# Minibinder variants against homoisocitrate dehydrogenase

The target is a bacterial homoisocitrate dehydrogenase, possibly just one domain of the enzyme.

Target sequence: MPGANLGTRFAVFEAVHGSAPDIAGKGIANPIAVIRSAALLLEHVGHGAAGARIERAVIKTLQAGVGLTGDIGGTGTTATITDQIIKNLGA

Starting binder, 89 residues: GESVYILRSDLKQLLRIFRPVLDDGDLEEVVELFDEVIDEASADSADPDEVNIDRFAEALSEKSEVYGFSDSFILLKEVIELLAEALRQ

Here is the predicted structure of the unmutated complex.
Amino acid sequence: MPGANLGTRFAVFEAVHGSAPDIAGKGIANPIAVIRSAALLLEHVGHGAAGARIERAVIKTLQAGVGLTGDIGGTGTTATITDQIIKNLGA
Amino acid sequence: GESVYILRSDLKQLLRIFRPVLDDGDLEEVVELFDEVIDEASADSADPDEVNIDRFAEALSEKSEVYGFSDSFILLKEVIELLAEALRQ
Repeated sequence: MPGANLGTRFAVFEAVHGSAPDIAGKGIANPIAVIRSAALLLEHVGHGAAGARIERAVIKTLQAGVGLTGDIGGTGTTATITDQIIKNLGA
Repeated sequence: GESVYILRSDLKQLLRIFRPVLDDGDLEEVVELFDEVIDEASADSADPDEVNIDRFAEALSEKSEVYGFSDSFILLKEVIELLAEALRQ
């Protein structure tokens, strides 16, 4: 039985996962598009202050150029760019 | 820190943002897992329609350790932590 069954389906899909070749098993995907979509949704559902903070933090992170993923000229990972965005939320 | 709450329905909408980064098959299973994690995160809430985001992030991380990691799950975990911090401020 292939491992798409209910009890182990998440782990099995992890083993065969390949939603985009550049992010498969490497943790280097650029999360900015997803993060900006989340910010827009937060603004739509009544969390506009949080959405605005995220948008400003994204811009600040891109301007600073620290922790960026390889597709936008950096040497960082999904984690490093997200950590930089989090640090910039409070500035 | 401070506990941050979000409506269950709003959290479900936010989680659908991850559809473009997940395989179609993974999405349905991940959505069902999300309902389980949401229920766990709201277990102590006085209002069952409100979800503690920090507990949601913790429970999600525990599930990924039990079921293993994928790059999509790493992305999800990182983005949820960002959302929780942004909502806290």

The site is a largely hydrophobic, helical surface. Binder helix 1 lies against target V34, A38 and L41, while helix 4 runs from the target's G25–G27 loop past I35 to I54 and L89. All structures and changes in binding here are predictions, not measurements. Each variant is compared with the parent sequence, meaning the best design so far.

## 1. E32→D

Binder E32, in helix 2, has no stable contact with the target. The sequence containing E32→D is predicted to bind about as tightly as before. The shorter acid also touches nothing, though the pose shifts. The swap is not kept.

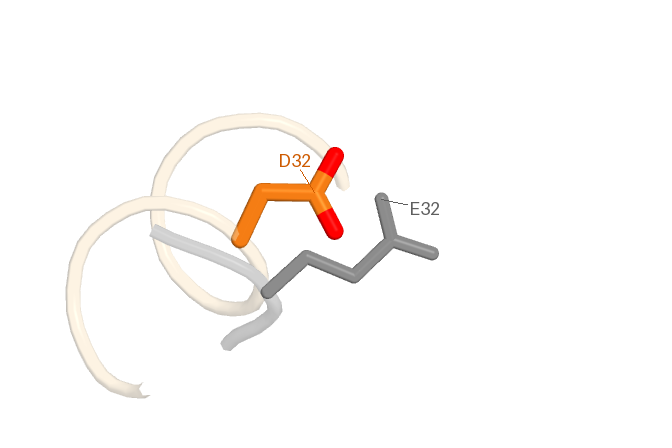
E32→D, with no target residue near enough to draw; close-ups show old side chains gray, new ones orange and target residues blue. Each close-up shows one of several predicted models, with close polar atoms joined by dashes; the text follows the consensus of the predictions, so the two can differ.

## 2. D10→H, I17→A, E29→N, F69→M

In binder helix 1, D10 touches target V45, and I17 covers target V34, S37, A38 and L41. Binder E29 and F69 make no lasting contact. This variant is likely on par with the parent sequence and is set aside. Histidine retains V45, while alanine only grazes S37 and methionine brushes target G25. Either the isoleucine's packing is dispensable or the other swaps compensate.

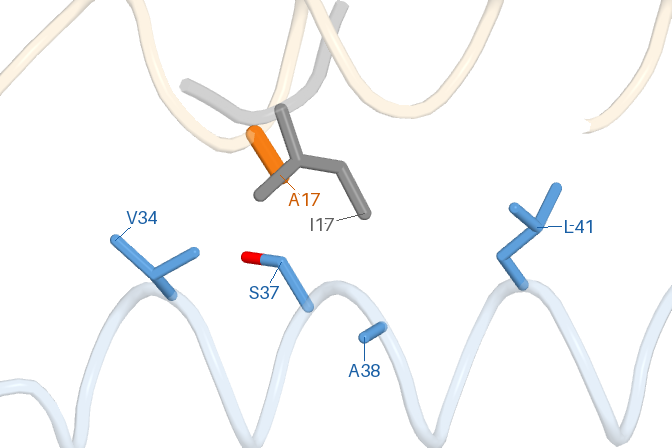
I17→A beside target V34, S37, A38 and L41.

## 3. V21→Y

Binder V21, in helix 1, only skims target V34. In the V21→Y variant, predicted recognition of the target is better. Tyrosine rests on target A33 and V34, so its ring probably covers nonpolar surface beyond valine's reach. This becomes the parent sequence.

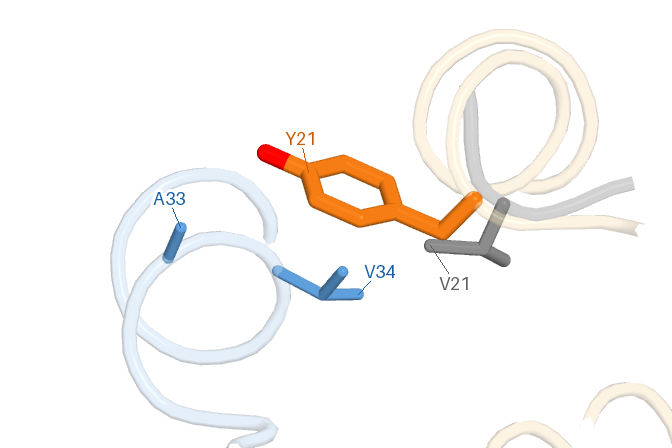
V21→Y with target A33 and V34.

## 4. I17→F

Binder I17 now sits against target S37 and L41. With I17→F, the forecast is impaired binding. Phenylalanine adds target F10 and A38, but binder I74 loses target T78. The ring may be too bulky to let the binder settle, and I17 stays.

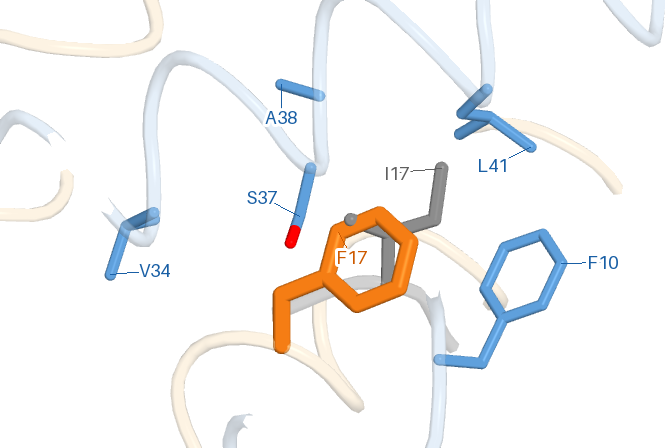
I17→F among target F10, V34, S37, A38 and L41.

## 5. E78→R

Binder E78, in helix 4, lies along target T78, A79 and T82, near the like charge of target D83. The sequence containing E78→R is predicted to bind more loosely. Arginine forms a salt bridge with D83 but leaves T78 and A79, and binder D71 loses its hydrogen bond to the target G25 backbone. These losses may outweigh an exposed charge pair. The swap is dropped.

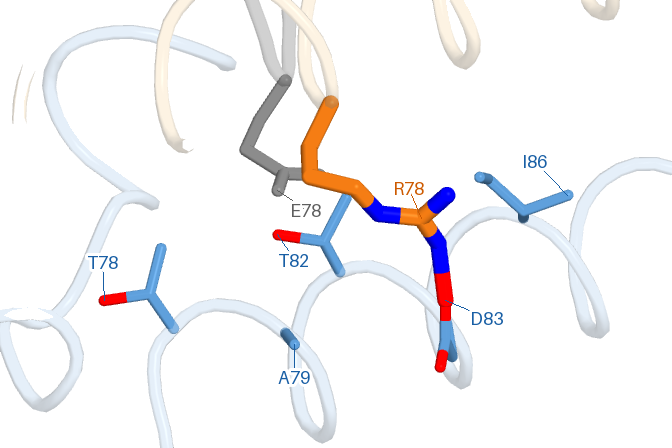
E78→R with target T78, A79, T82 and D83.

## 6. Y21→R, S70→P, F73→L, E78→R

Binder Y21 covers target A33 and V34, and binder E78 meets target T78, A79 and T82. Binder S70 and F73 have no steady partners. The combination is likely a poorer binder than the parent sequence and is discarded. The salt bridge to target D83 recurs, but binder R21 only grazes target H17 and V34. The pose shifts, and binder D71 loses its backbone hydrogen bonds to target G25–G27. E78→R is unfavorable alone, but each swap's share here is unknown.

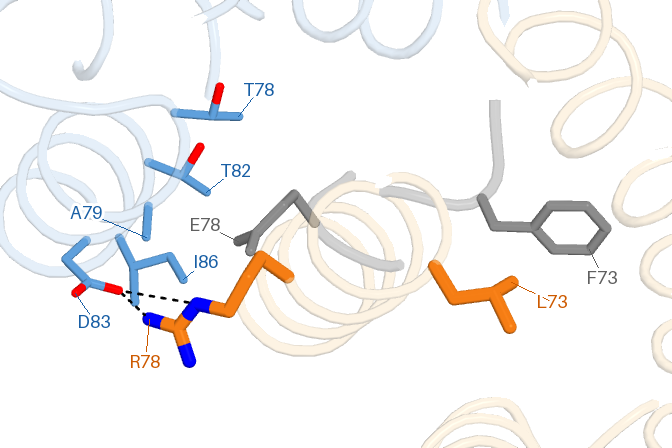
E78→R and F73→L, with target T78, A79, T82 and D83.

## 7. E2→P, I17→L, L22→F, L83→V

Binder I17 touches target S37 and L41, and L83 in binder helix 4 touches target A38. Binder loop residues E2 and L22 make no stable contact. Modelled recognition improves, making this the parent sequence. Leucine now meets target S37 and A38, valine meets target L42, and the loop positions remain unengaged. The aliphatic side chains may fit better this way, though no swap is isolated.

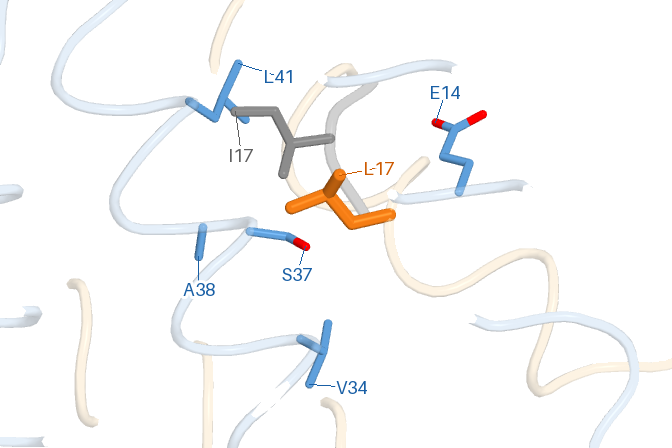
I17→L near target V34, S37, A38 and L41.

## 8. L82→F, V83→A, A86→G, L87→F

In binder helix 4, L82 nestles among target I35, I54, I85, I86 and L89, and V83 meets target L42. Binder A86 touches target A50, I54 and L89, with a backbone hydrogen bond to target R53; binder L87 touches target H47 and A50. The predicted verdict is severe impairment, and the variant is dropped. No reliable complex emerges. Reshaping this cluster may spoil its fit, and glycine can also loosen a helix.

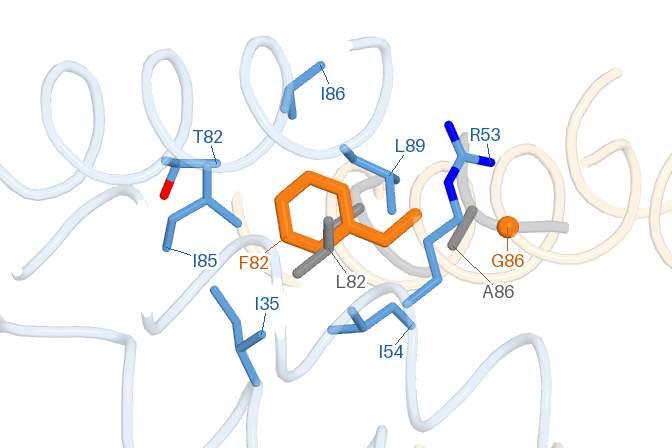
L82→F and A86→G with target I35, R53, I54, I86 and L89.

## 9. R16→K, Y21→H, L75→A, A86→Q

Binder R16 has no steady partner, Y21 touches target V34, and binder L75 covers target P31 and V34. Binder A86 sits against target A50, I54 and L89. This sequence is expected to bind far more loosely and is not kept. Its placement is too uncertain to read contacts. Lost packing around target V34 or crowding by glutamine could be responsible.

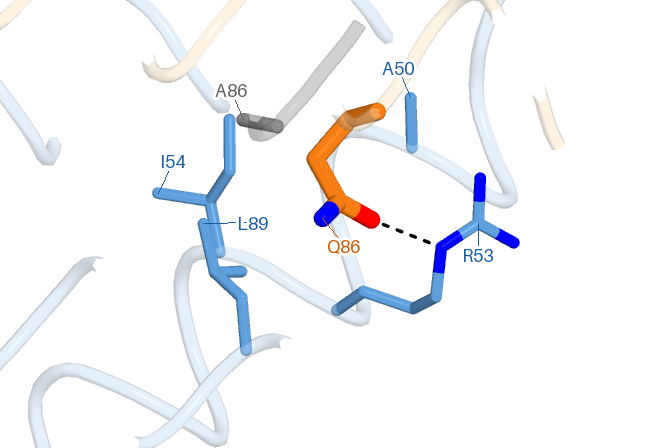
A86→Q with target A50, R53, I54 and L89.

## 10. E81→R

Binder E81, in helix 4, makes no lasting contact. E81→R likely leaves binding level with the parent sequence, which stays. Arginine pairs with target D83 and touches target I86, while binder E85 loses target L89. Again, a salt bridge to D83 brings no evident net gain.

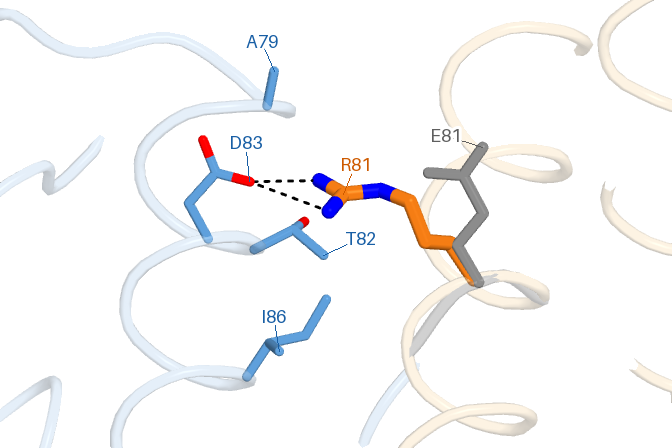
E81→R with target A79, T82, D83 and I86.

## 11. E28→P

Binder E28, early in helix 2, does not engage the target. In the E28→P variant, computed recognition is better, and it becomes the parent sequence. Proline makes no contact either, so the interface offers no explanation. It may steady the start of the helix.

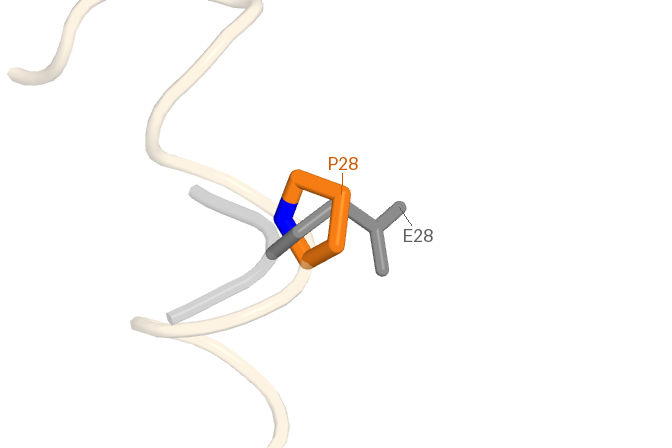
E28→P, with no target residue close enough to show.

## 12. Q13→R

Binder Q13, in helix 1, leans on target L41. If Q13→R is introduced, the prediction is essentially no change. Arginine keeps that contact, probably because either side chain can offer its carbon stem. Q13 stays.

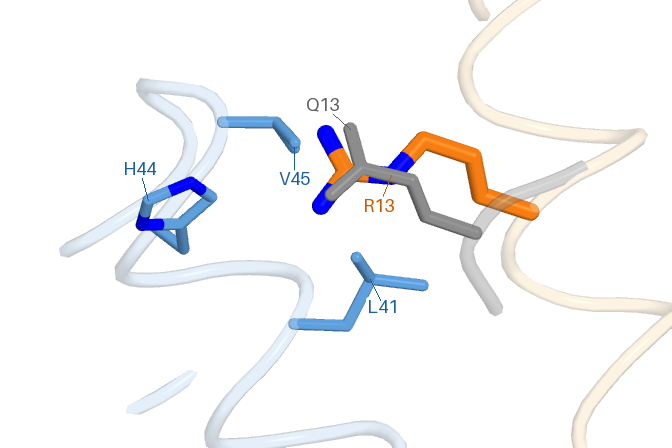
Q13→R near target L41, H44 and V45.

## 13. E29→M

Binder E29, in helix 2, now touches target F10. The sequence containing E29→M is predicted to bind about as tightly. Methionine meets target R9 and F13 instead, apparently an even trade, and is not carried forward.

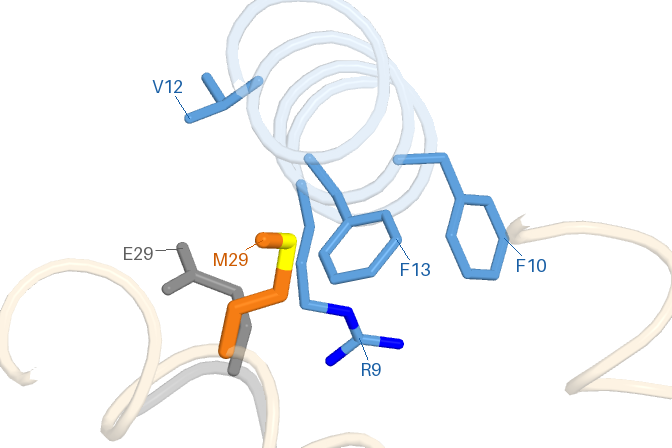
E29→M with target R9, F10 and F13.

## 14. I6→Y, I74→D, A86→W, L87→W

Binder I6, in strand 1, grazes target H47, and binder I74 lies on target G25, G27 and T78. Binder A86 and L87 flank target A50. This is likely a far poorer binder than the parent sequence and is discarded. No dependable pose is found. The tryptophans may overcrowd the site, or aspartate may be a poor substitute for nonpolar packing.

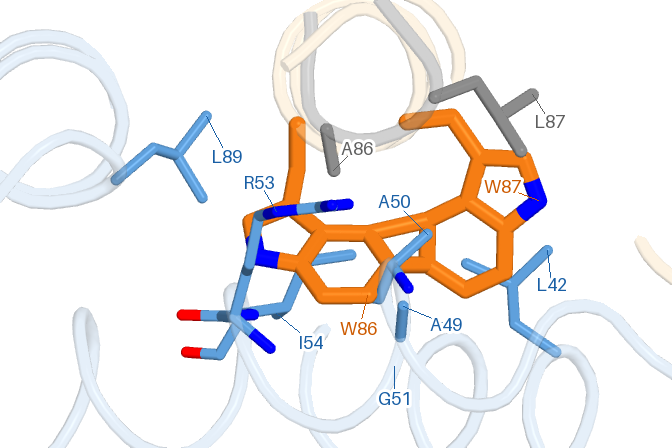
A86→W and L87→W laid onto the earlier pose, near target L42, A50, R53, I54 and L89.

## 15. E36→R

Binder E36, in helix 2, has no steady target partner. With E36→R, predicted recognition is intact but no better. Arginine finds no partner either, which probably explains why reversing the charge matters little. E36 stays.

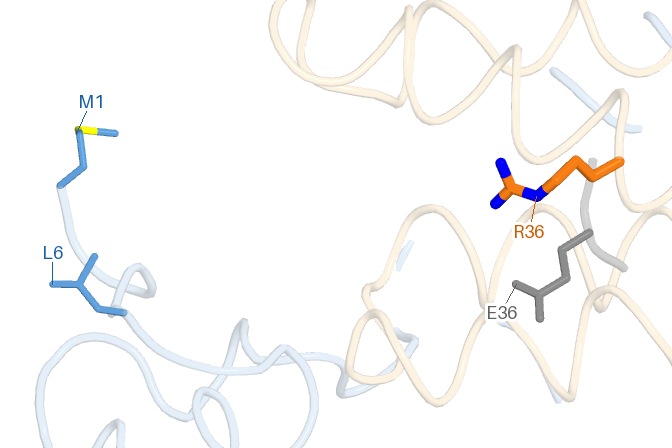
E36→R with target M1 and L6.

## 16. S70→H

Binder S70, in the loop before helix 4, makes no stable contact. The computed verdict for S70→H is little change. Histidine also stays unengaged, and binder I74 loses target T78 without evident cost. The swap is not kept.

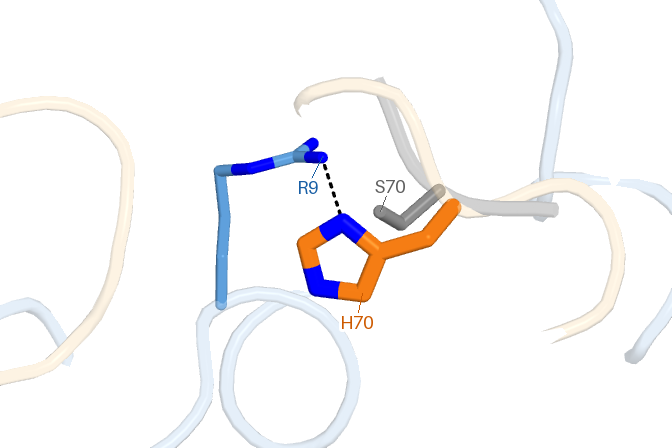
S70→H with target R9.

## 17. L82→F

Binder L82 sits among target I35, I54, I85, I86 and L89. The sequence containing L82→F is predicted to bind far more loosely. Phenylalanine keeps these neighbors, but the pose shifts: binder I74 and E78 lose target T78, and binder L75 loses target V34. The ring probably overfills the pocket and displaces helix 4, which could also account for variant 8. L82 stays.

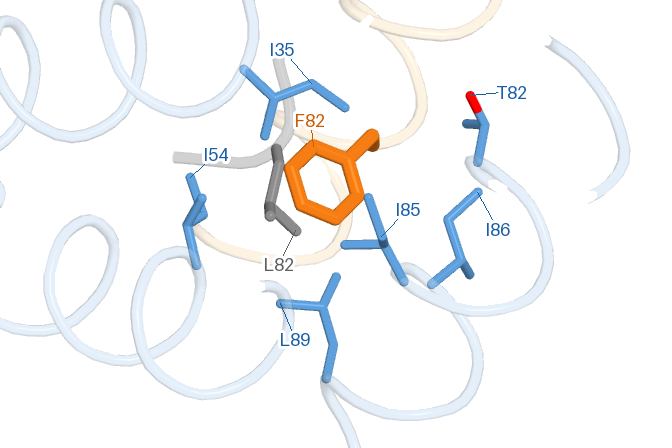
L82→F among target I35, I54, I85, I86 and L89.

## 18. E29→D, E36→P, K63→Y, E85→R

Binder E29 touches target F10, and binder E85 touches target I86 and L89. Binder E36 and K63 (helix 3) lack steady contacts. The variant likely matches the parent sequence and is set aside. In a shifted pose, tyrosine reaches target R9 and F10, and proline brushes target T8. Aspartate loses F10 and arginine loses L89, so gains and losses may cancel.

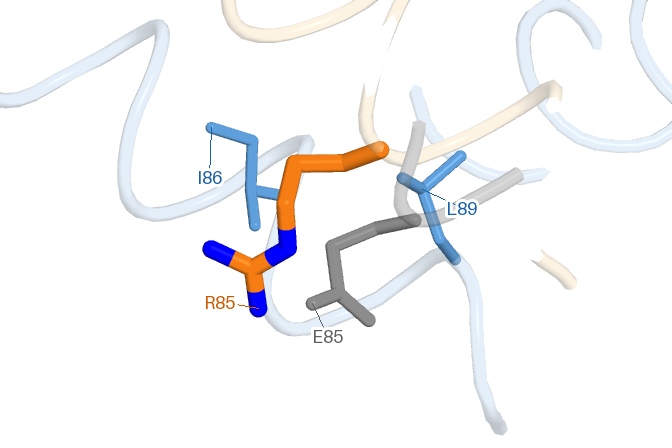
E85→R with target I86 and L89.

## 19. S70→A

Binder loop residue S70 has no stable partner. In the S70→A variant, modelled recognition is about the same. Alanine just brushes target G25, probably too lightly to matter, and the parent sequence stays.

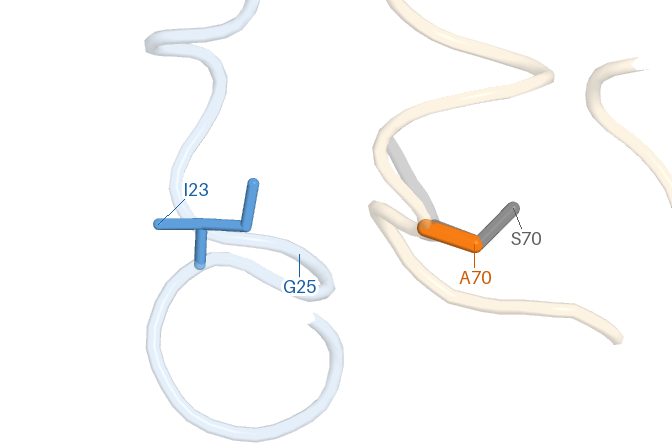
S70→A near target I23 and G25.

## The resulting design

The best design is variant 11, carrying E2→P, I17→L, V21→Y, L22→F, E28→P and L83→V. It is predicted to bind far better than the start, with a confidently modelled interface.

Final sequence: GPSVYILRSDLKQLLRLFRPYFDDGDLPEVVELFDEVIDEASADSADPDEVNIDRFAEALSEKSEVYGFSDSFILLKEVIELVAEALRQ

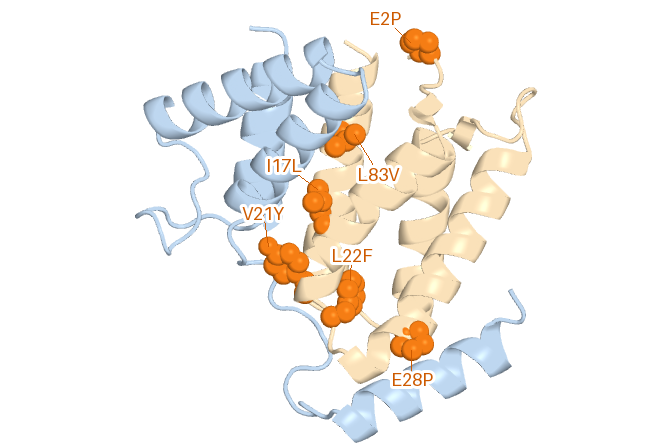
The final complex, with the target pale blue, the binder pale orange and changed side chains as orange spheres.

## What this target wants

The predictions favor closely fitted nonpolar packing from binder helices 1 and 4. In helix 1, they favor tyrosine over valine at 21, against target V34, and a medium aliphatic residue at 17, beside target S37 and A38. Binder L14 and F18 complete this face.

In helix 4, the favored design has leucine at 82, in the pocket around target I35 and I54, with binder V83, A86 and L87 alongside. The need for a small residue at 86 is plausible but never tested alone. Binder I74, L75 and E78 supply further packing, and binder D71 hydrogen-bonds to the target K26 and G27 backbone. Away from the interface, proline is favored at binder position 28.

The predictions argue against phenylalanine at binder 17 or 82, arginine at 78, and wholesale reshaping of the end of helix 4. Neither salt bridges to target D83 nor extra contacts near target R9 and F10 bring a predicted net gain.